Researcher: The target is single-stranded DNA-binding protein from Aliarcobacter skirrowii.

Target sequence: MNKVILMGRFTKEPEIIELENGGLIAKCCLAKTKRYKKQNGEVVEDTLFIDVVAFNGLADVISKYTKKGSQILIAGELKLENWVSQDGSKKSKHIVQIDDIALLDKKEE

Starting minibinder: GEEELRREVAQMDVEELRDFFFTLMFIFLIQANGGRGGNVFDLPAEEYTLERMRAELRAVIAVVEDPVLRRAMEILLERVEEEIRAQ

Co-folded model of the target and the binder:
Amino acid sequence: MNKVILMGRFTKEPEIIELENGGLIAKCCLAKTKRYKKQNGEVVEDTLFIDVVAFNGLADVISKYTKKGSQILIAGELKLENWVSQDGSKKSKHIVQIDDIALLDKKEE
Amino acid sequence: GEEELRREVAQMDVEELRDFFFTLMFIFLIQANGGRGGNVFDLPAEEYTLERMRAELRAVIAVVEDPVLRRAMEILLERVEEEIRAQ
């Protein structure tokens, strides 16, 4: 089982990519801040940043109904994205491929 | 377990209770649609008072079939009711 459920806010405007076949990709970054108290009483904030990707119908929803700062709840799969940077070095990061979305901001329309 | 969840929920402020409520509702809605992906739900967080969360938890608990999800919702409901009485 590979399931991730996260609530957070987009840190920037989603990047929307149209494919030649009409397919759609949305890429963004979610931020989730957790506050907790250490045994000594100190309050600590810890922020998770994670890149997320959505395809087609879900990407269309992101493009139309979200922006920088939008609050969203996602369910998806954790994946390892690999690439080779311009200097030839191998790079990787974990991302979440989105399967389901809840829009948590109120509608402005 | 259940005892750990109660301990965590007892320490939540109202914002954290709301976040947990939306997480449980999201899981419920995914399950109610057959667990298929591609779902989009509109859950405007600002419209959910403690009283609305209580009402919706009571309604969903009556119909949820997943016993683990139901138990988490019951624990959250108890805590939401305590918060309402404390206001």

Modeller: All structures and binding effects here are computed, not measured.

Researcher: Tell me what the binder substitutions F22L/I27P/I30A/F41M do to affinity.

Modeller: They lower predicted affinity sharply. The original residues touch the target's Leu104, Ile5, Asp100 and Ala102, respectively, but this candidate cannot be placed reliably. Proline lacks a backbone NH and may disrupt the binder's second helix, though any of the substitutions could contribute.

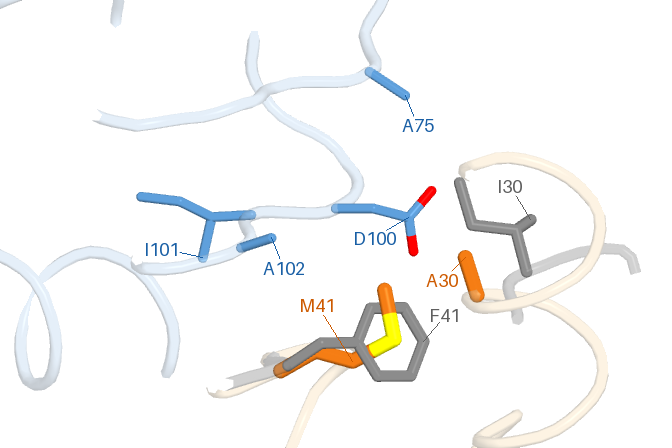
F41M and I30A near target Asp100, Ile101 and Ala102, with old side chains gray, new ones orange and target residues blue. Throughout, dashed lines are the polar contacts of just the one model drawn; some don't hold up in repeat predictions, and the text doesn't count them.

Researcher: What's the effect of D42S/L43F on binding?

Modeller: Positive, as predicted. The binder's Phe43 keeps leucine's contact with target Ala102 and its backbone hydrogen bond to Leu103, and also reaches Leu104. Binder Ser42 gives up a salt bridge to target Lys107, and Gly38 loses a hydrogen bond to target Asp100. Broader hydrophobic coverage may outweigh those losses. This candidate becomes the reference.

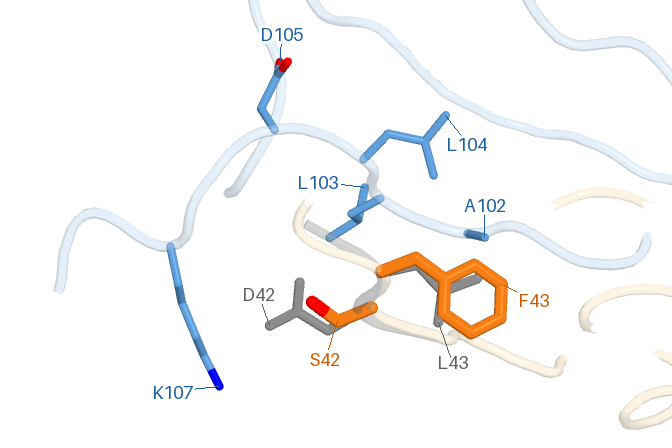
L43F and D42S beside target Ala102, Leu103, Leu104 and Lys107.

Researcher: Would you keep F22L/E46A/M53I/V68R or drop it?

Modeller: Keep it; predicted binding improves, making it the new reference. The contacts don't readily explain why. Binder Leu22 only grazes target Met7 and Leu104, which phenylalanine rested against, and Ala46 loses glutamate's contact with target Lys106. Binder positions 53 and 68 make no lasting target contact, although Gly38 regains its bond to target Asp100.

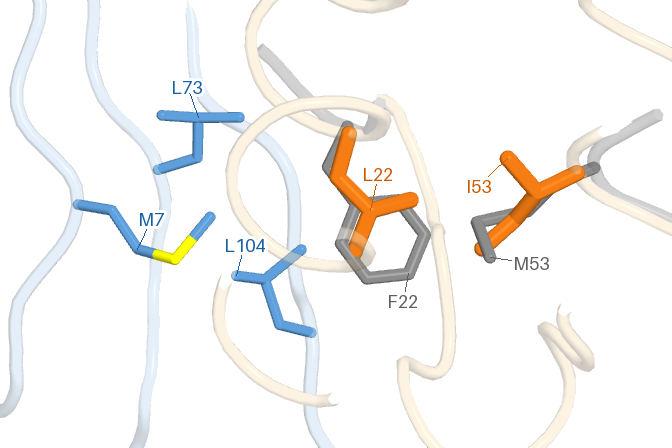
F22L and M53I, with target Met7, Leu73 and Leu104.

Researcher: Is D19H/T23V/N39Y/F43Y worth pursuing?

Modeller: No, it is predicted to bind far worse. Binder Tyr39 keeps its backbone bonds but loses asparagine's side-chain hydrogen bond and packing with target Asp100, a plausible cost. Binder His19 and Tyr43 retain their predecessors' contacts, and Val23 sits more firmly against target Leu73.

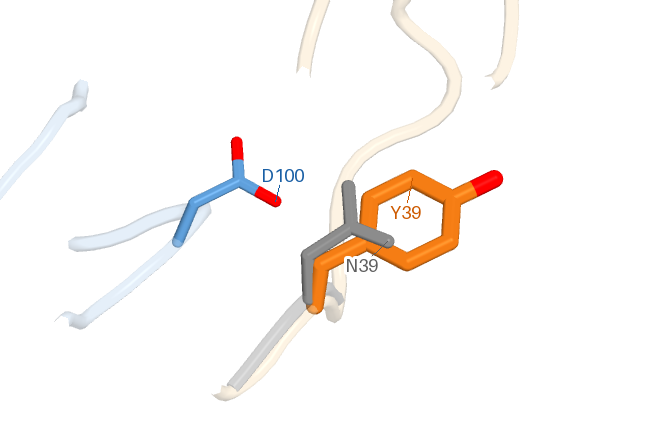
N39Y beside target Asp100.

Researcher: After D19N/F26H/A45Q, does the binder attach better?

Modeller: No, much less well in the prediction. The binder's Phe26, on its second helix, covers target Ile5, Leu73 to Ala75 and Asp100 to Ala102. Histidine loses both isoleucines, and its smaller, polar ring probably suits this largely hydrophobic surface poorly. Binder Asn19 still touches target Met7, while Gln45 adds a hydrogen bond to target Gln71 without rescuing the candidate.

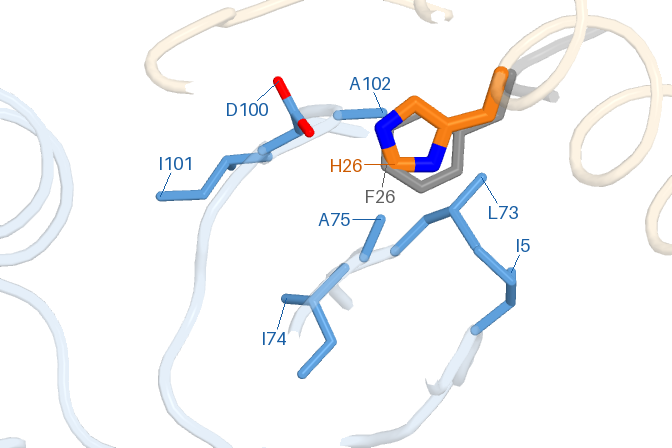
F26H among target Ile5, Leu73, Ala75 and Ile101.

Researcher: What does V14E/M25L/L29Q do to affinity?

Modeller: It raises predicted affinity, and the reference now carries these substitutions too. All lie in the binder's second helix, with no persistent target contact before or after. Glutamate, leucine and glutamine favor helices, so the benefit might come through the binder's fold, but the contacts offer no explanation.

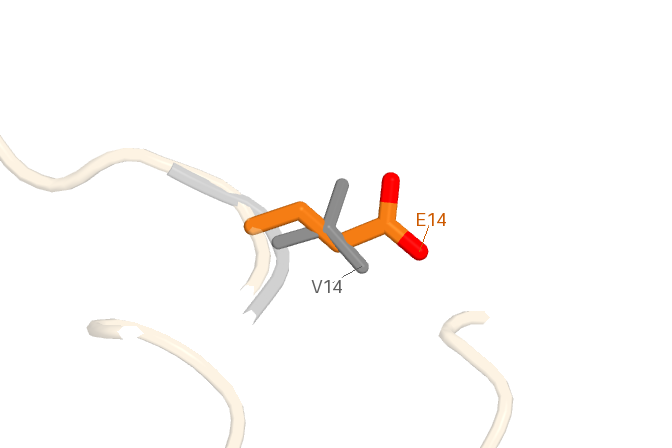
V14E, with no target residue near enough to draw.

Researcher: What's the effect of I30M/P44L?

Modeller: Negative, by the prediction. Binder Met30 keeps isoleucine's contact with target Asp100 and adds Ala75, while Leu44, like proline, only brushes the target's tail. Both replacements are more flexible, which might cost more than the added contact supplies.

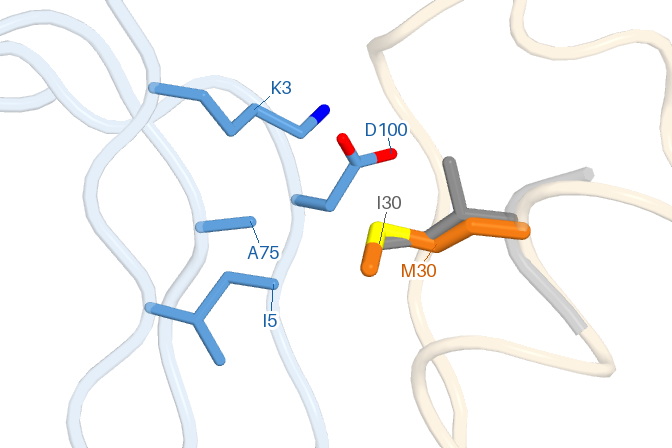
I30M near target Ile5, Ala75 and Asp100.

Researcher: Keep or drop F26L/G38H?

Modeller: Drop it; modelled binding suffers. Of the broad patch under the binder's Phe26, leucine retains only target Leu73. Binder His38 preserves glycine's backbone bonds to target Asp99 and Asp100. The lost coverage is the likelier cause, suggesting that hydrophobicity without the ring's breadth is insufficient.

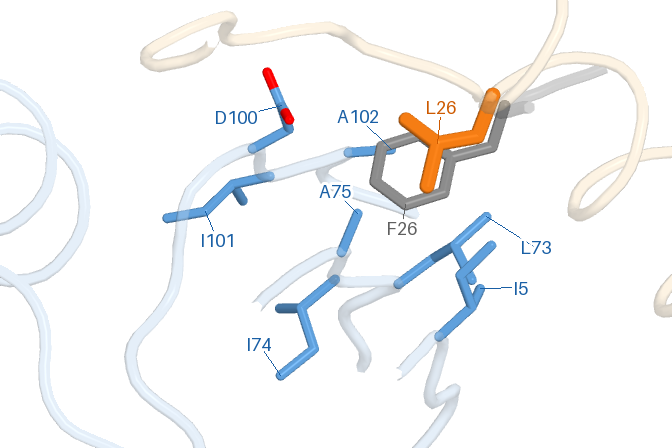
F26L facing target Ile5, Leu73, Ala75 and Ala102.

Researcher: Is F26Y/V40S worth following up?

Modeller: No, computed binding is far worse. Binder Tyr26 keeps all of phenylalanine's contacts and adds hydrogen bonds to the backbone of target Ala75, Asp100 and Ile101. Binder Ser40 still touches target Val61. The contacts alone don't account for the decline, but both substitutions put a hydroxyl against nonpolar groups, and shedding its water may be costly.

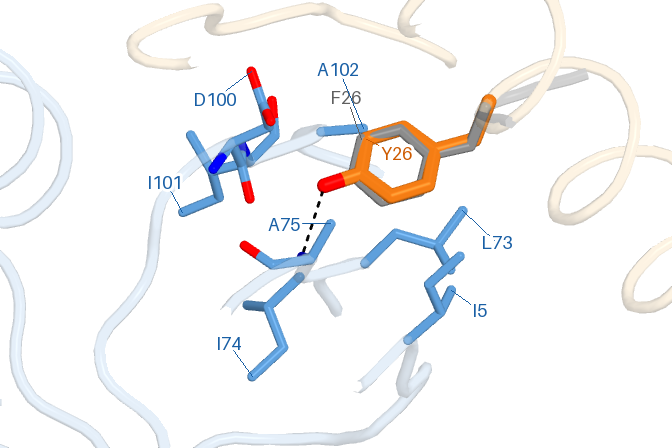
F26Y beside target Ala75, Asp100 and Ile101.

Researcher: Does the binder attach better with E14V/F41Y/P44D?

Modeller: No, it is expected to attach less well. Binder Tyr41 preserves the strand's backbone bonds to target Ile101 and Leu103, Asp44 contacts target Lys106, and Val14 stays off the interface. However, the binder's unchanged Asn39 loses its side-chain hydrogen bond and packing with target Asp100, which may explain the decline.

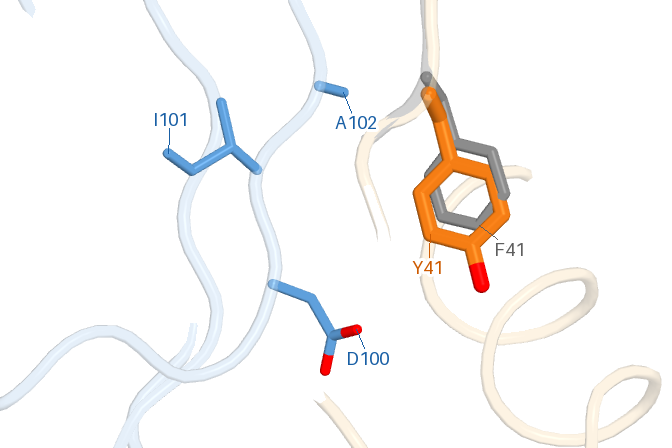
F41Y alongside target Asp100, Ile101 and Ala102.

Researcher: Tell me how F20L/S42P/A59R affects affinity.

Modeller: Predicted affinity falls steeply. Binder Pro42 loses serine's light touch on target Leu103 and Lys107, while positions 20 and 59 remain off the interface. Nearby, binder Gly38 and Asn39 lose backbone bonds to the target's Asp99 and Asp100, despite some new packing elsewhere. Proline may distort the short binder strand and shift the preceding loop.

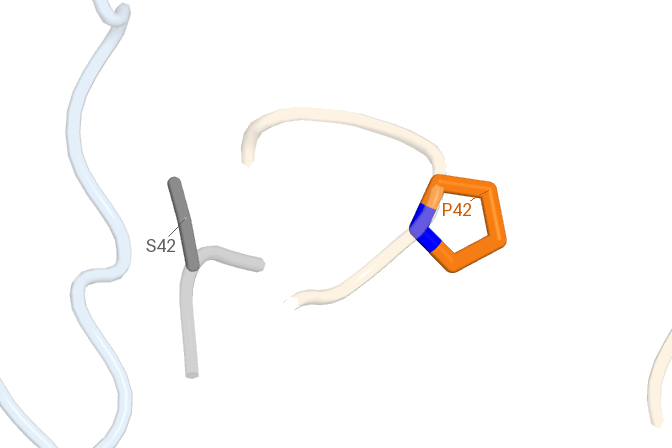
S42P with the old binder overlaid on the new pose and no target residue close enough to draw.

Researcher: And the effect of F26V/I30Y/G37H/F41M?

Modeller: Strongly negative in the prediction. No dependable binding arrangement emerges, so the new contacts are unknown. The candidate removes the binder's Phe26 and Phe41 rings, both of which touch target Ala102, and enlarges positions 30 and 37 near target Asp100. Lost packing and crowding are both possible.

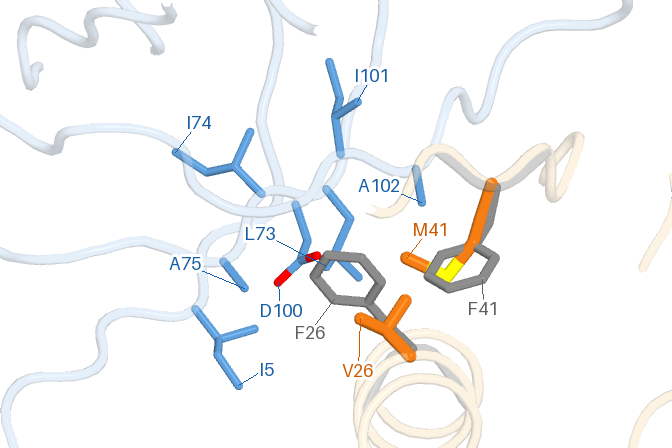
F26V and F41M with target Ile5, Leu73, Ile101 and Ala102.

Researcher: Would you keep D19T/L22F/G37F?

Modeller: I'd drop it; predicted binding weakens. Binder Thr19 still meets target Met7, the restored Phe22 rests on target Leu104, and Phe37 presses against target Asp99, which glycine only skimmed. The added contact doesn't explain a loss; perhaps the loop needs glycine's backbone freedom.

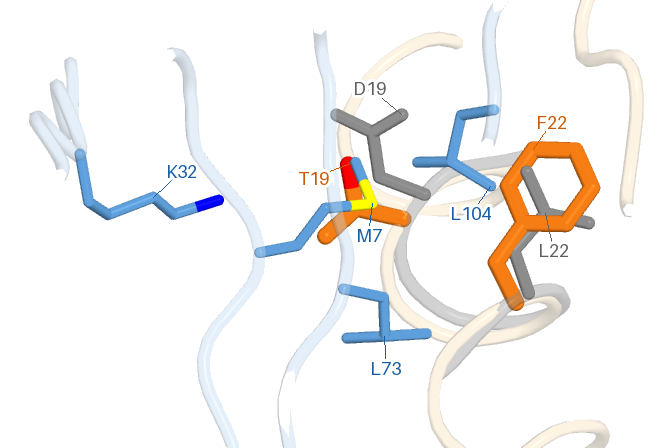
L22F and D19T near target Met7, Lys32 and Leu104.

Researcher: Is E16A/D19E/F43Y/P44M worth pursuing?

Modeller: No, it binds worse in the model. Binder Glu19 gains a salt bridge with target Lys32, Met44 contacts target Lys106, Tyr43 keeps phenylalanine's contacts, and Ala16 stays off the interface. But binder Ala45 loses its backbone bond to target Leu104, so changes in this loop may loosen the end of the backbone pairing.

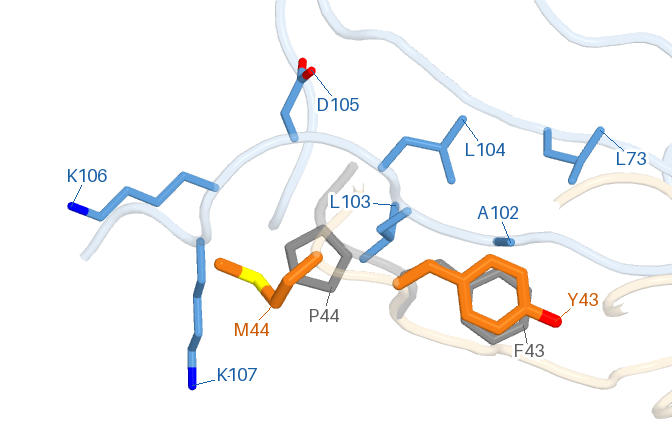
F43Y and P44M along target Ala102, Leu104 and Lys106.

Researcher: Does D19W/I27V/S42E/F43V make the binder attach better?

Modeller: No, predicted attachment is much weaker. Binder Val43 keeps its backbone bond but loses the ring's contacts with target Ala102 and Leu104, and the shortened Val27 hardly reaches target Ile5. Binder Trp19 still touches target Met7, and Glu42 forms a salt bridge with target Lys107. That exposed charge pair probably cannot replace the hydrophobic packing.

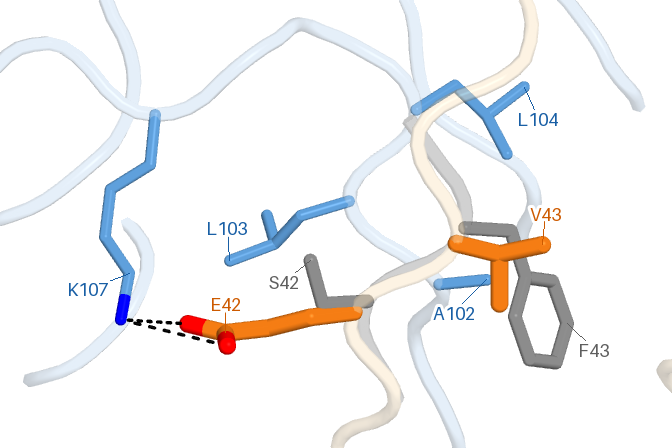
F43V and S42E beside target Ala102, Leu104 and Lys107.

Researcher: What happens to affinity with L22Y/G38M/F41W?

Modeller: It drops greatly, as computed. Binder Met38 reaches target Leu58 but loses glycine's backbone bond to Asp100. Binder Tyr22 settles against target Met7, and Trp41 keeps phenylalanine's contacts. Extra bulk may strain the fit, though the contacts single out no cause.

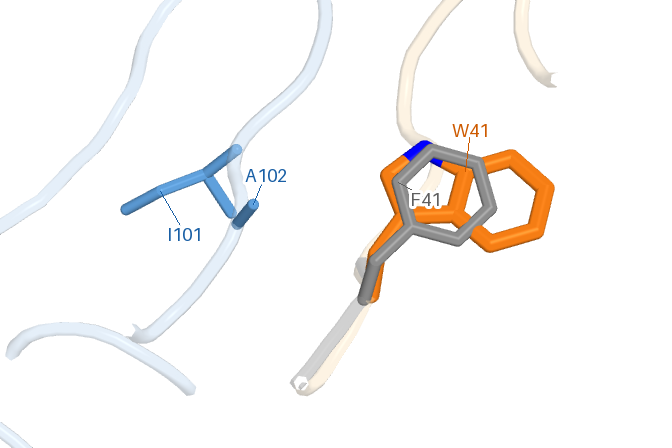
F41W next to target Ile101 and Ala102.

Researcher: The effect of N39K/F43I?

Modeller: Negative, according to the prediction. Binder Lys39 loses asparagine's side-chain hydrogen bond and packing with target Asp100, and forms no salt bridge despite the opposite charges. Binder Ile43 keeps target Ala102 but no longer reaches Leu104. Either loss could matter, even with the backbone bonds intact.

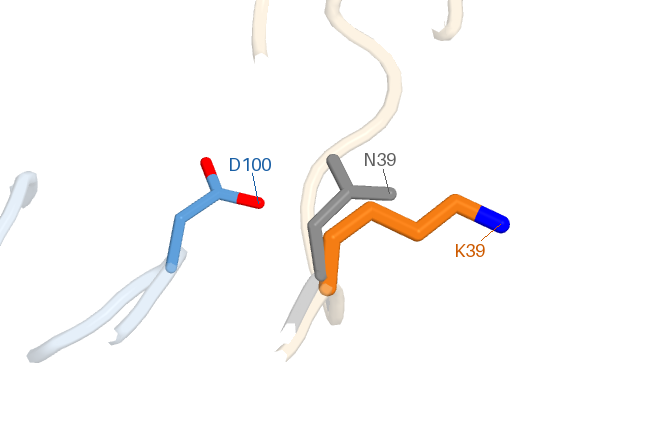
N39K beside target Asp100.

Researcher: Keep L22M/F26Y/F41M or drop it?

Modeller: Drop it; predicted binding suffers badly. Its position on the target is too uncertain for contacts to be read. The substitutions alter the binder's light contact around target Met7, add a hydroxyl over the hydrophobic patch and remove a ring beside target Ala102. Their shares can't be separated.

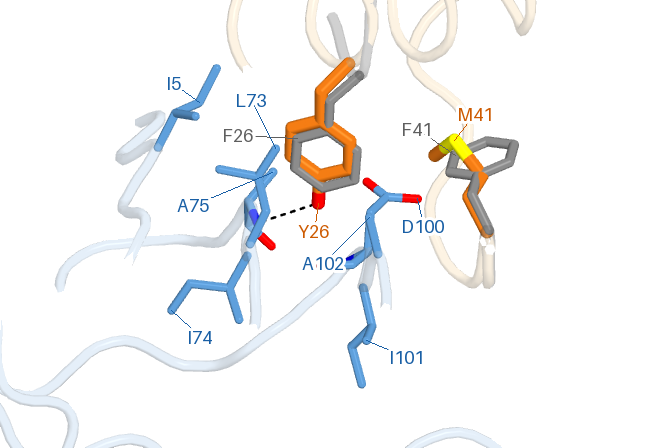
F26Y and F41M with target Leu73, Ala75, Ile101 and Ala102.

Researcher: Which design is best overall?

Modeller: The one combining D42S/L43F, F22L/E46A/M53I/V68R and V14E/M25L/L29Q. It is predicted to bind far better than the start, with a confidently modelled interface.

Its sequence is: GEEELRREVAQMDEEELRDFFLTLLFIFQIQANGGRGGNVFSFPAAEYTLERIRAELRAVIAVVEDPRLRRAMEILLERVEEEIRAQ

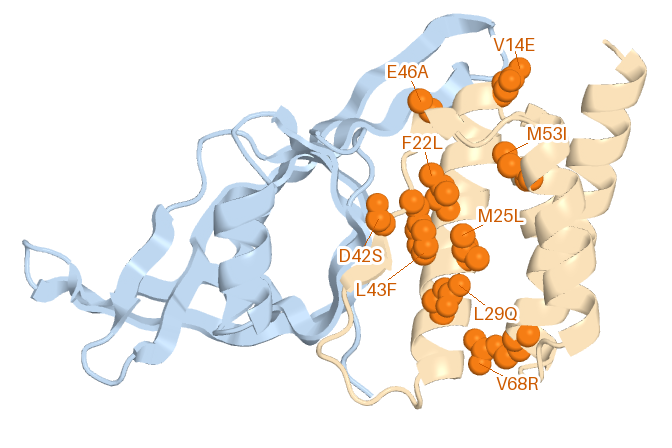
The final complex, with the target pale blue, the binder pale orange and side chains that differ from the start as orange spheres.

Researcher: What does this target want from a binder?

Modeller: The predictions favor backbone pairing along the target's Asp99 to Leu104, supplied by binder Gly38, Asn39, Phe41, Phe43 and Ala45. They favor a small, flexible loop leading into it, with Asn39's short amide bonding to target Asp100.

They also favor hydrophobic cover. Binder Phe26 spans the patch around target Ile5, Leu73 and Ala75, flanked by Thr23, Ile27 and Ile30. Binder Phe41 and Phe43 cover target Ala102, with Phe43 extending to Leu104, while Val40 meets target Val61 and Asp19 meets target Met7.

Because substitutions always come in groups, individual preferences remain inferences. Still, the predictions argue against smaller or more polar replacements for those phenylalanines, bulky residues at binder positions 37 to 39, proline in the contacting helix or strand, and trading hydrophobic packing for peripheral salt bridges.